# Changes to a minibinder against a DUF3052 domain-containing protein

The target is the DUF3052 domain-containing protein from Propioniciclava sinopodophylli.

Target sequence: MGFEPGQIIQELGWDTDVDESLRDAVMDAIDADLVEDALEAVDAVLLWWREEDGDVGDGLVDALRDLSSTGHIWLMTPKVGRDGYVEPADIAEGTATAGLVLASPASVSREWQAQRIVRPRAGKR

Starting minibinder: SVIEEIRKKLEKQRRKLRVIARYSRSEEDREKARELLEEVEEALEELEEAEESGELSEEDEKRLRALVRRAVMFVNRQ

In silico complex, binder last:
């Protein structure tokens, strides 16, 4: 996932079903706690999202609120077969609606799919 | 308990939603806050009944937790 010391990572959508080992690994990698309420722009957002949370695009728009211009989102959704599974088509649609781009996923959790979502490149021709 | 945990979270969002519904400069946001507030008030009544019976189904727990998360996300956009 590419986390480094000194980064500020916001966590949204936390509940008791999250992957605690992954959270611990992220905090160890940045040498800090995750933040819920950002006072400054954040380097990334760790967003936990389930089907019952609603439209993915709304979650992504919320995640953009305090995200730095160079930052990105890790969208965490339950893997297939689990309660709250989110269809890949819904993720793609929500990402496009939020004006964002799907990037490489990561295999970092047994129960959660990790999808990296990034801002489109500025100044494209 | 699960019931008490969810109730406390809903009461927190209820207070914030009441402020938004009354004072937001956006009519759209005031209306959305009122809609969420209705859902939260109904959920708190359900939890009051669940507290008396001592039972909350897993299906209801998931629905109520999703409502909490939805309310939190809306409030944070303000």

All structures and binding effects described here are computed predictions, and none has been measured.

## Trial 1: K62Y

With K62Y, in the binder's third helix, predicted affinity is lower than for the starting design. Neither version settles into a reliable position on the target, so no contacts explain the difference. The starting design remains the current lead.

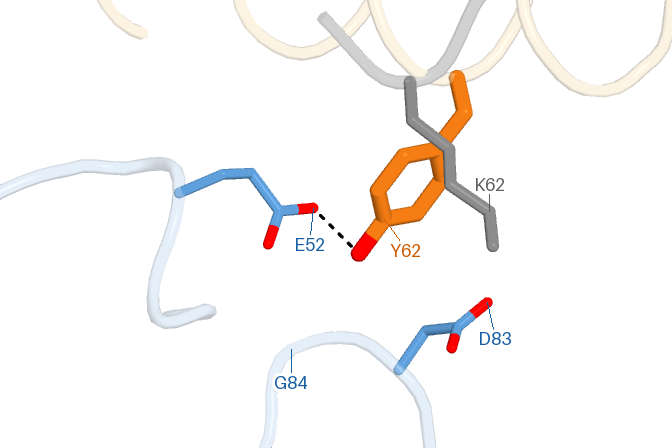
K62Y near target Glu52, Asp83 and Gly84, with the old side chain in gray, the new one in orange and target residues in blue. Dashes in these pictures mark polar contacts in a single prediction; the discussion ignores those that don't recur across predictions.

## Trial 2: K62R

K62R gives a better predicted binder and becomes the current lead. The complex now has a well-defined arrangement, in which binder Arg62 rests against target Glu52 and Asp83 and forms a salt bridge with Glu52. Lysine is also positive, so the advantage probably comes from arginine's longer reach and its flat guanidinium group, which pairs well with carboxylates.

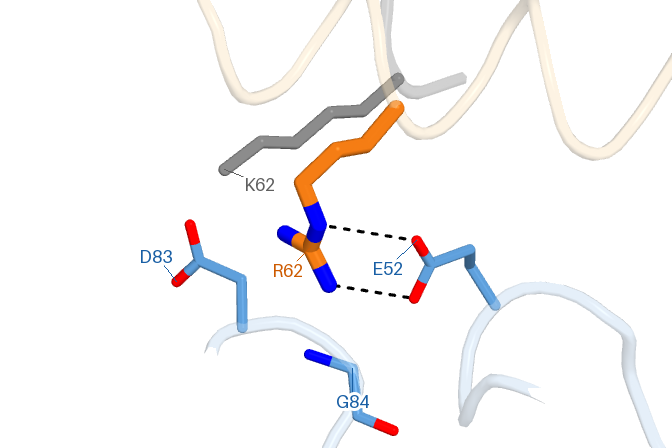
K62R with target Glu52, Asp83 and Gly84.

## Trial 3: A66I

A66I brings a large predicted loss and is dropped. Binder Ala66, one helical turn beyond Arg62, lies against target Glu52. With isoleucine there, the binder can no longer be placed reliably. A branched, hydrophobic side chain may be too bulky for such a close approach to a charged residue.

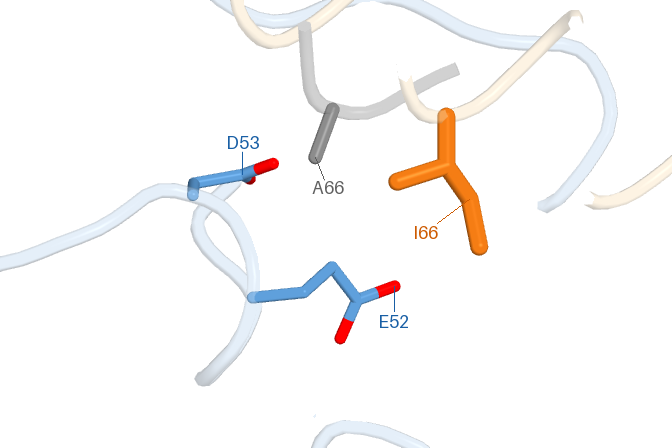
A66I beside target Glu52 and Asp53.

## Trial 4: R62K and A66F

The design carrying R62K and A66F is expected to be a much weaker binder, and neither change is kept. In the current lead, both binder positions touch target Glu52, whereas the variant has no dependable docking arrangement. Lysine has already fared worse than arginine at 62, and phenylalanine may crowd position 66 as isoleucine seems to. Their shares of the loss cannot be separated.

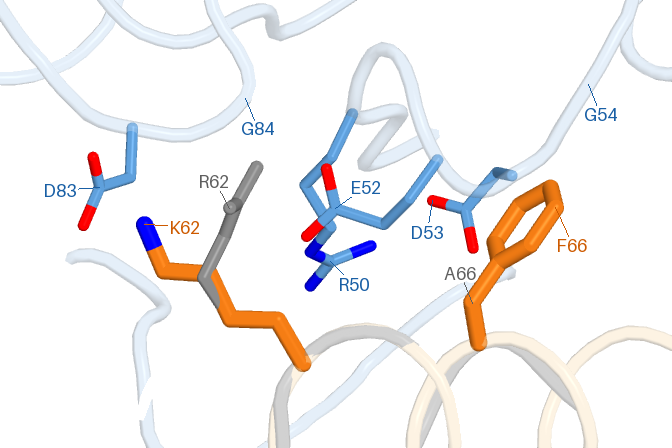
R62K and A66F laid onto the earlier design's pose, with target Arg50, Glu52, Asp53, Gly54, Asp83 and Gly84.

## Trial 5: N76R

N76R leaves predicted affinity about the same and is not adopted. Binder Asn76, near the end of the third helix, only grazes target Glu36, Asp37 and Arg65. Arginine reaches target Leu12, forms salt bridges with target Asp62 and Asp66, and hydrogen-bonds to the backbone of Asp62. Its own backbone bonds to target Arg65, but the two positive side chains come close.

Elsewhere, binder Arg65 gains contact with target Asp15, and binder Arg69 and Arg70 with target Asp53. Binder Met73 leaves target Asp62, and binder Glu58 moves away from the like-charged target Asp83. Gains and costs may simply cancel.

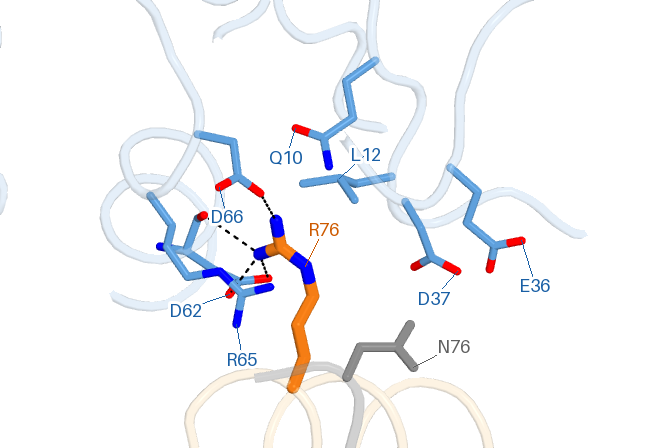
N76R among target Gln10, Leu12, Glu36, Asp37, Asp62, Arg65 and Asp66.

## Trial 6: K9R

Predicted affinity is much higher with K9R, which joins Arg62 in the current lead. In the binder's first helix, Lys9 only brushes Asp15 on a target loop, while Arg9 makes a salt bridge with it. This likely secures a second helix to the target, and appears to outweigh the new proximity of binder Glu5 to the same negative residue.

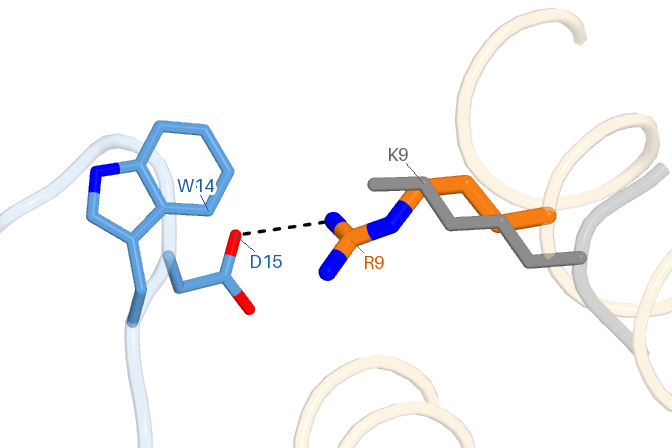
K9R next to target Trp14 and Asp15.

## Trial 7: R69W

R69W makes a far poorer predicted binder and is set aside. Binder Arg69, in the third helix, lies against target Gly13, Asp15 and Arg50. Despite the positive charge of Arg50, it forms salt bridges with target Asp15, Glu52 and Asp53. With tryptophan, the model finds no convincing complex, plausibly because a bulky neutral ring cannot tie these acidic groups together.

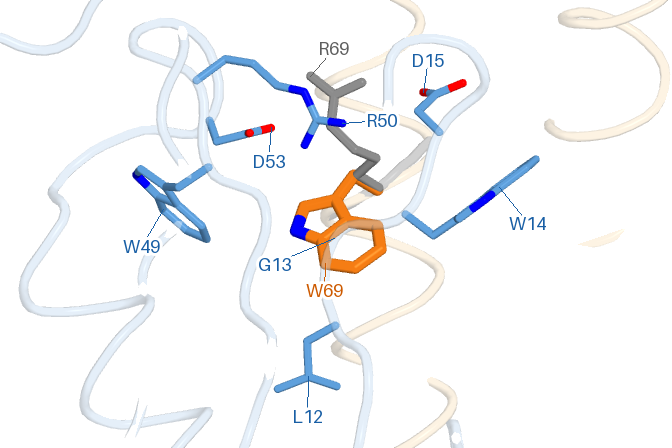
R69W laid onto the earlier design's pose, with target Leu12, Gly13, Trp14, Asp15, Trp49, Arg50 and Asp53.

## Trial 8: R9M

A large predicted loss follows R9M, so the binder keeps Arg9. Methionine is long but uncharged and makes no lasting contact with the target. The salt bridge to target Asp15 disappears, as does the one between binder Arg69 and target Glu52. Binder Glu5 moves away from Asp15, but any relief seems too small to compensate. Together with the lysine result, this suggests that position 9 needs a positive group able to pair directly with Asp15.

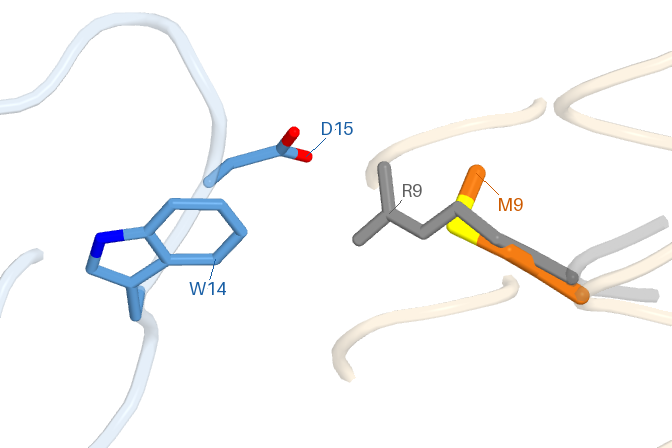
R9M next to target Trp14 and Asp15.

## Trial 9: R65Q and V72R

Combining R65Q and V72R in the third helix lowers predicted affinity sharply, and both are discarded. Binder Arg65 has a salt bridge to target Asp15 and a hydrogen bond to target Thr16, whereas glutamine just skims Asp15. Binder Val72 has only a glancing contact with target Glu36, and arginine instead hydrogen-bonds to the backbone of target Trp14. Binder Glu5 again moves away from Asp15. The missing salt bridge is a plausible cause, but neither change is tested alone.

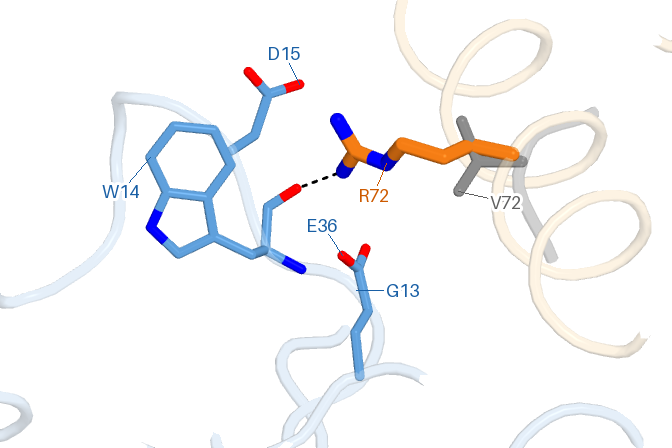
V72R with target Gly13, Trp14, Asp15 and Glu36.

## Trial 10: K8V and K16L

The pair K8V and K16L yields a predicted gain, and both enter the current lead. Each replaces a lysine in the binder's first helix with a hydrophobic residue. Neither position touches the target consistently before or after, so the contacts do not explain the result. An effect on the binder's own structure is possible, and neither change can be credited individually.

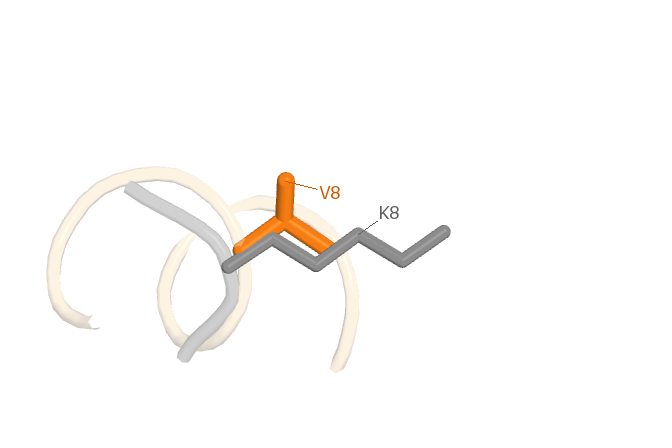
K8V, with no target residue close enough to be drawn.

## Trial 11: E45R

With E45R, predicted affinity is essentially unchanged, and the current lead stands. The change reverses a charge in the binder's second helix, where neither side chain engages the target. Extra positive charge seems to offer little without an acidic partner within reach.

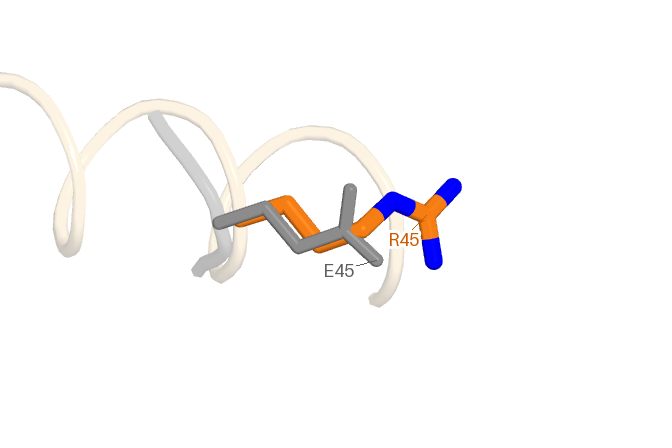
E45R, with no target residue near enough to show.

## Trial 12: M73F

M73F is expected to make a weaker binder and is not retained. Binder Met73, in the third helix, nestles against target Leu12 and Trp49, both on strands, and target Asp62. Phenylalanine keeps Trp49 but trades the others for target Gly13 and Leu47, while binder Arg69 gains contact with target Asp53. Both side chains are hydrophobic, so shape probably matters: flexible methionine may follow this surface better than a rigid ring.

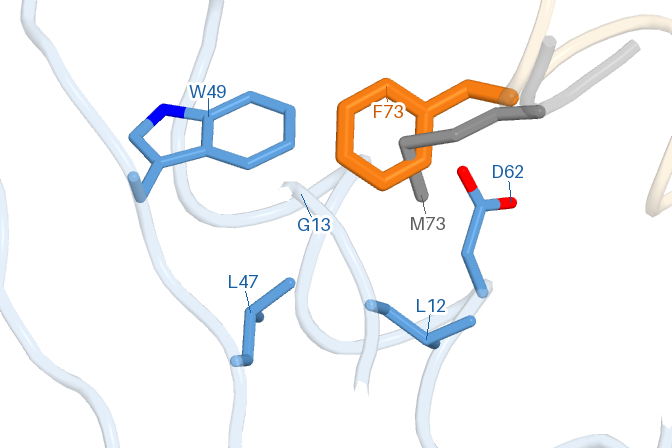
M73F among target Leu12, Gly13, Leu47, Trp49 and Asp62.

## Trial 13: E51A and N76R

E51A with N76R produces no clear predicted gain or loss, and neither is carried forward. Binder position 51, in the second helix, stays clear of the target. In the current lead, binder Asn76 hydrogen-bonds to target Glu36 and, through its backbone, to target Arg65. Arginine keeps the latter bond, lies against target Leu12 and Glu36, bonds to the backbone of Glu36 and forms a salt bridge with target Asp37. Binder Met73 loses contact with target Trp49, which may offset these additions.

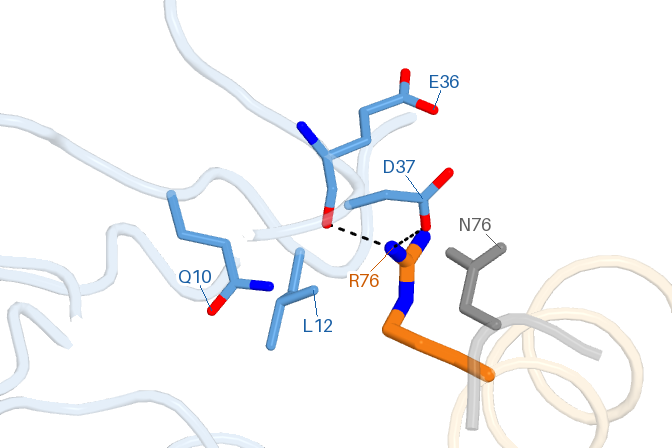
N76R with target Gln10, Leu12, Glu36 and Asp37.

## Trial 14: S53A

S53A makes an equally good predicted binder, as far as can be told, and the current lead is kept. The change removes a hydroxyl group from the binder's second helix. Neither serine nor alanine has a steady partner on the target, which fits the neutral result.

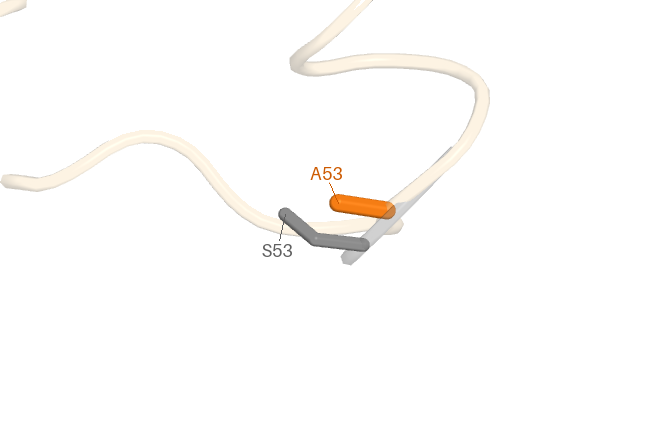
S53A, with no target residue in drawing range.

## Trial 15: K12Y and N76R

Predicted affinity holds roughly level with K12Y and N76R, so both are left out. Binder position 12, in the first helix, makes no sustained target contact with either side chain. Binder Arg76 gives up asparagine's hydrogen bond to target Glu36 and keeps the backbone bond to target Arg65. It touches target Leu12 and the like-charged Arg65, bonds to the backbone of target Asp62 and forms a salt bridge with target Asp66.

Meanwhile, binder Arg62 fits less closely against target Glu52, binder Met73 leaves target Trp49, and binder Arg77 loses its backbone bond to target Arg65. Once more, the new contacts appear to come at the expense of others.

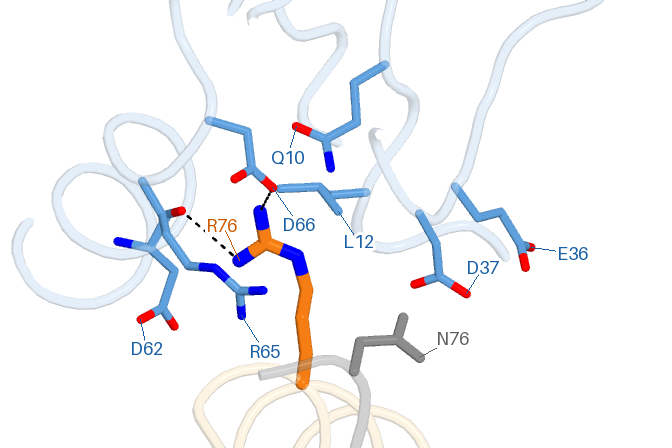
N76R surrounded by target Gln10, Leu12, Glu36, Asp37, Asp62, Arg65 and Asp66.

## Trial 16: R69W and M73H

Together, R69W and M73H cause a large predicted loss and are rejected. They replace the binder arginine that bridges target Asp15, Glu52 and Asp53, and the methionine that covers target Leu12, Trp49 and Asp62. The variant's placement on the target becomes uncertain. R69W alone had a similar effect earlier and could account for the loss, leaving histidine's own effect unknown.

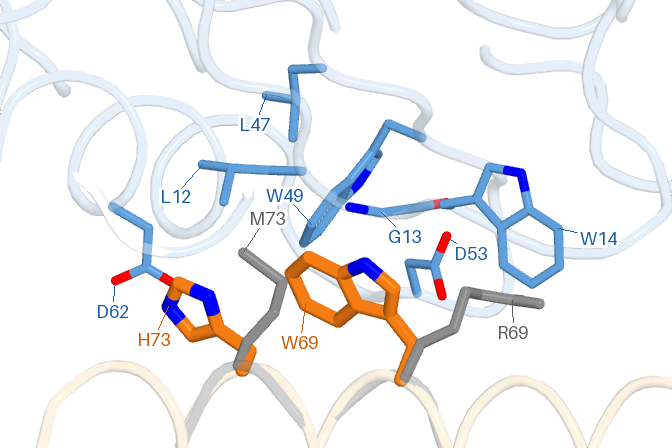
R69W and M73H laid onto the earlier design's pose, with target Leu12, Gly13, Trp14, Leu47, Trp49, Asp53 and Asp62.

## The final design

The best design comes from trial 10 and carries K8V, K9R, K16L and K62R. Its predicted affinity is far higher than that of the start, and its interface is modelled with confidence.

Final sequence: SVIEEIRVRLEKQRRLLRVIARYSRSEEDREKARELLEEVEEALEELEEAEESGELSEEDERRLRALVRRAVMFVNRQ

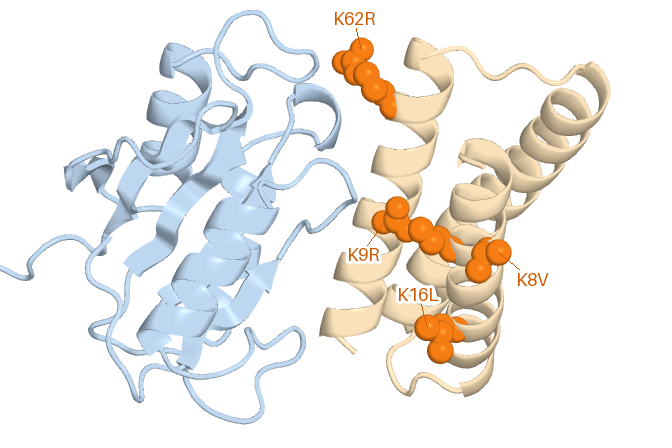
The whole final complex, with the target in pale blue, the binder in pale orange and side chains that differ from the start as orange spheres.

## What this target wants from a binder

The predictions favor arginines placed directly against the target's acidic residues, mostly from the binder's third helix. Binder Arg62 pairs with target Glu52, Arg9 with target Asp15, and Arg69 with target Asp15, Glu52 and Asp53. Arginine outperforms lysine at both 9 and 62. Binder Arg65 also pairs with target Asp15, although its value is not isolated, and binder Arg77 pairs with target Asp62 but is untested.

Among these charges, the predictions favor a small alanine at binder position 66, against target Glu52, and a flexible hydrophobic methionine at 73, over target Leu12 and Trp49. Asparagine suffices at 76, where arginine rearranges contacts without a predicted gain.

The changes to avoid are neutral replacements for Arg9 or Arg69, added bulk at 66, and aromatic rings such as tyrosine at 62 or phenylalanine at 73. Away from the interface, most changes make little predicted difference, apart from the unexplained gain with Val8 and Leu16 together.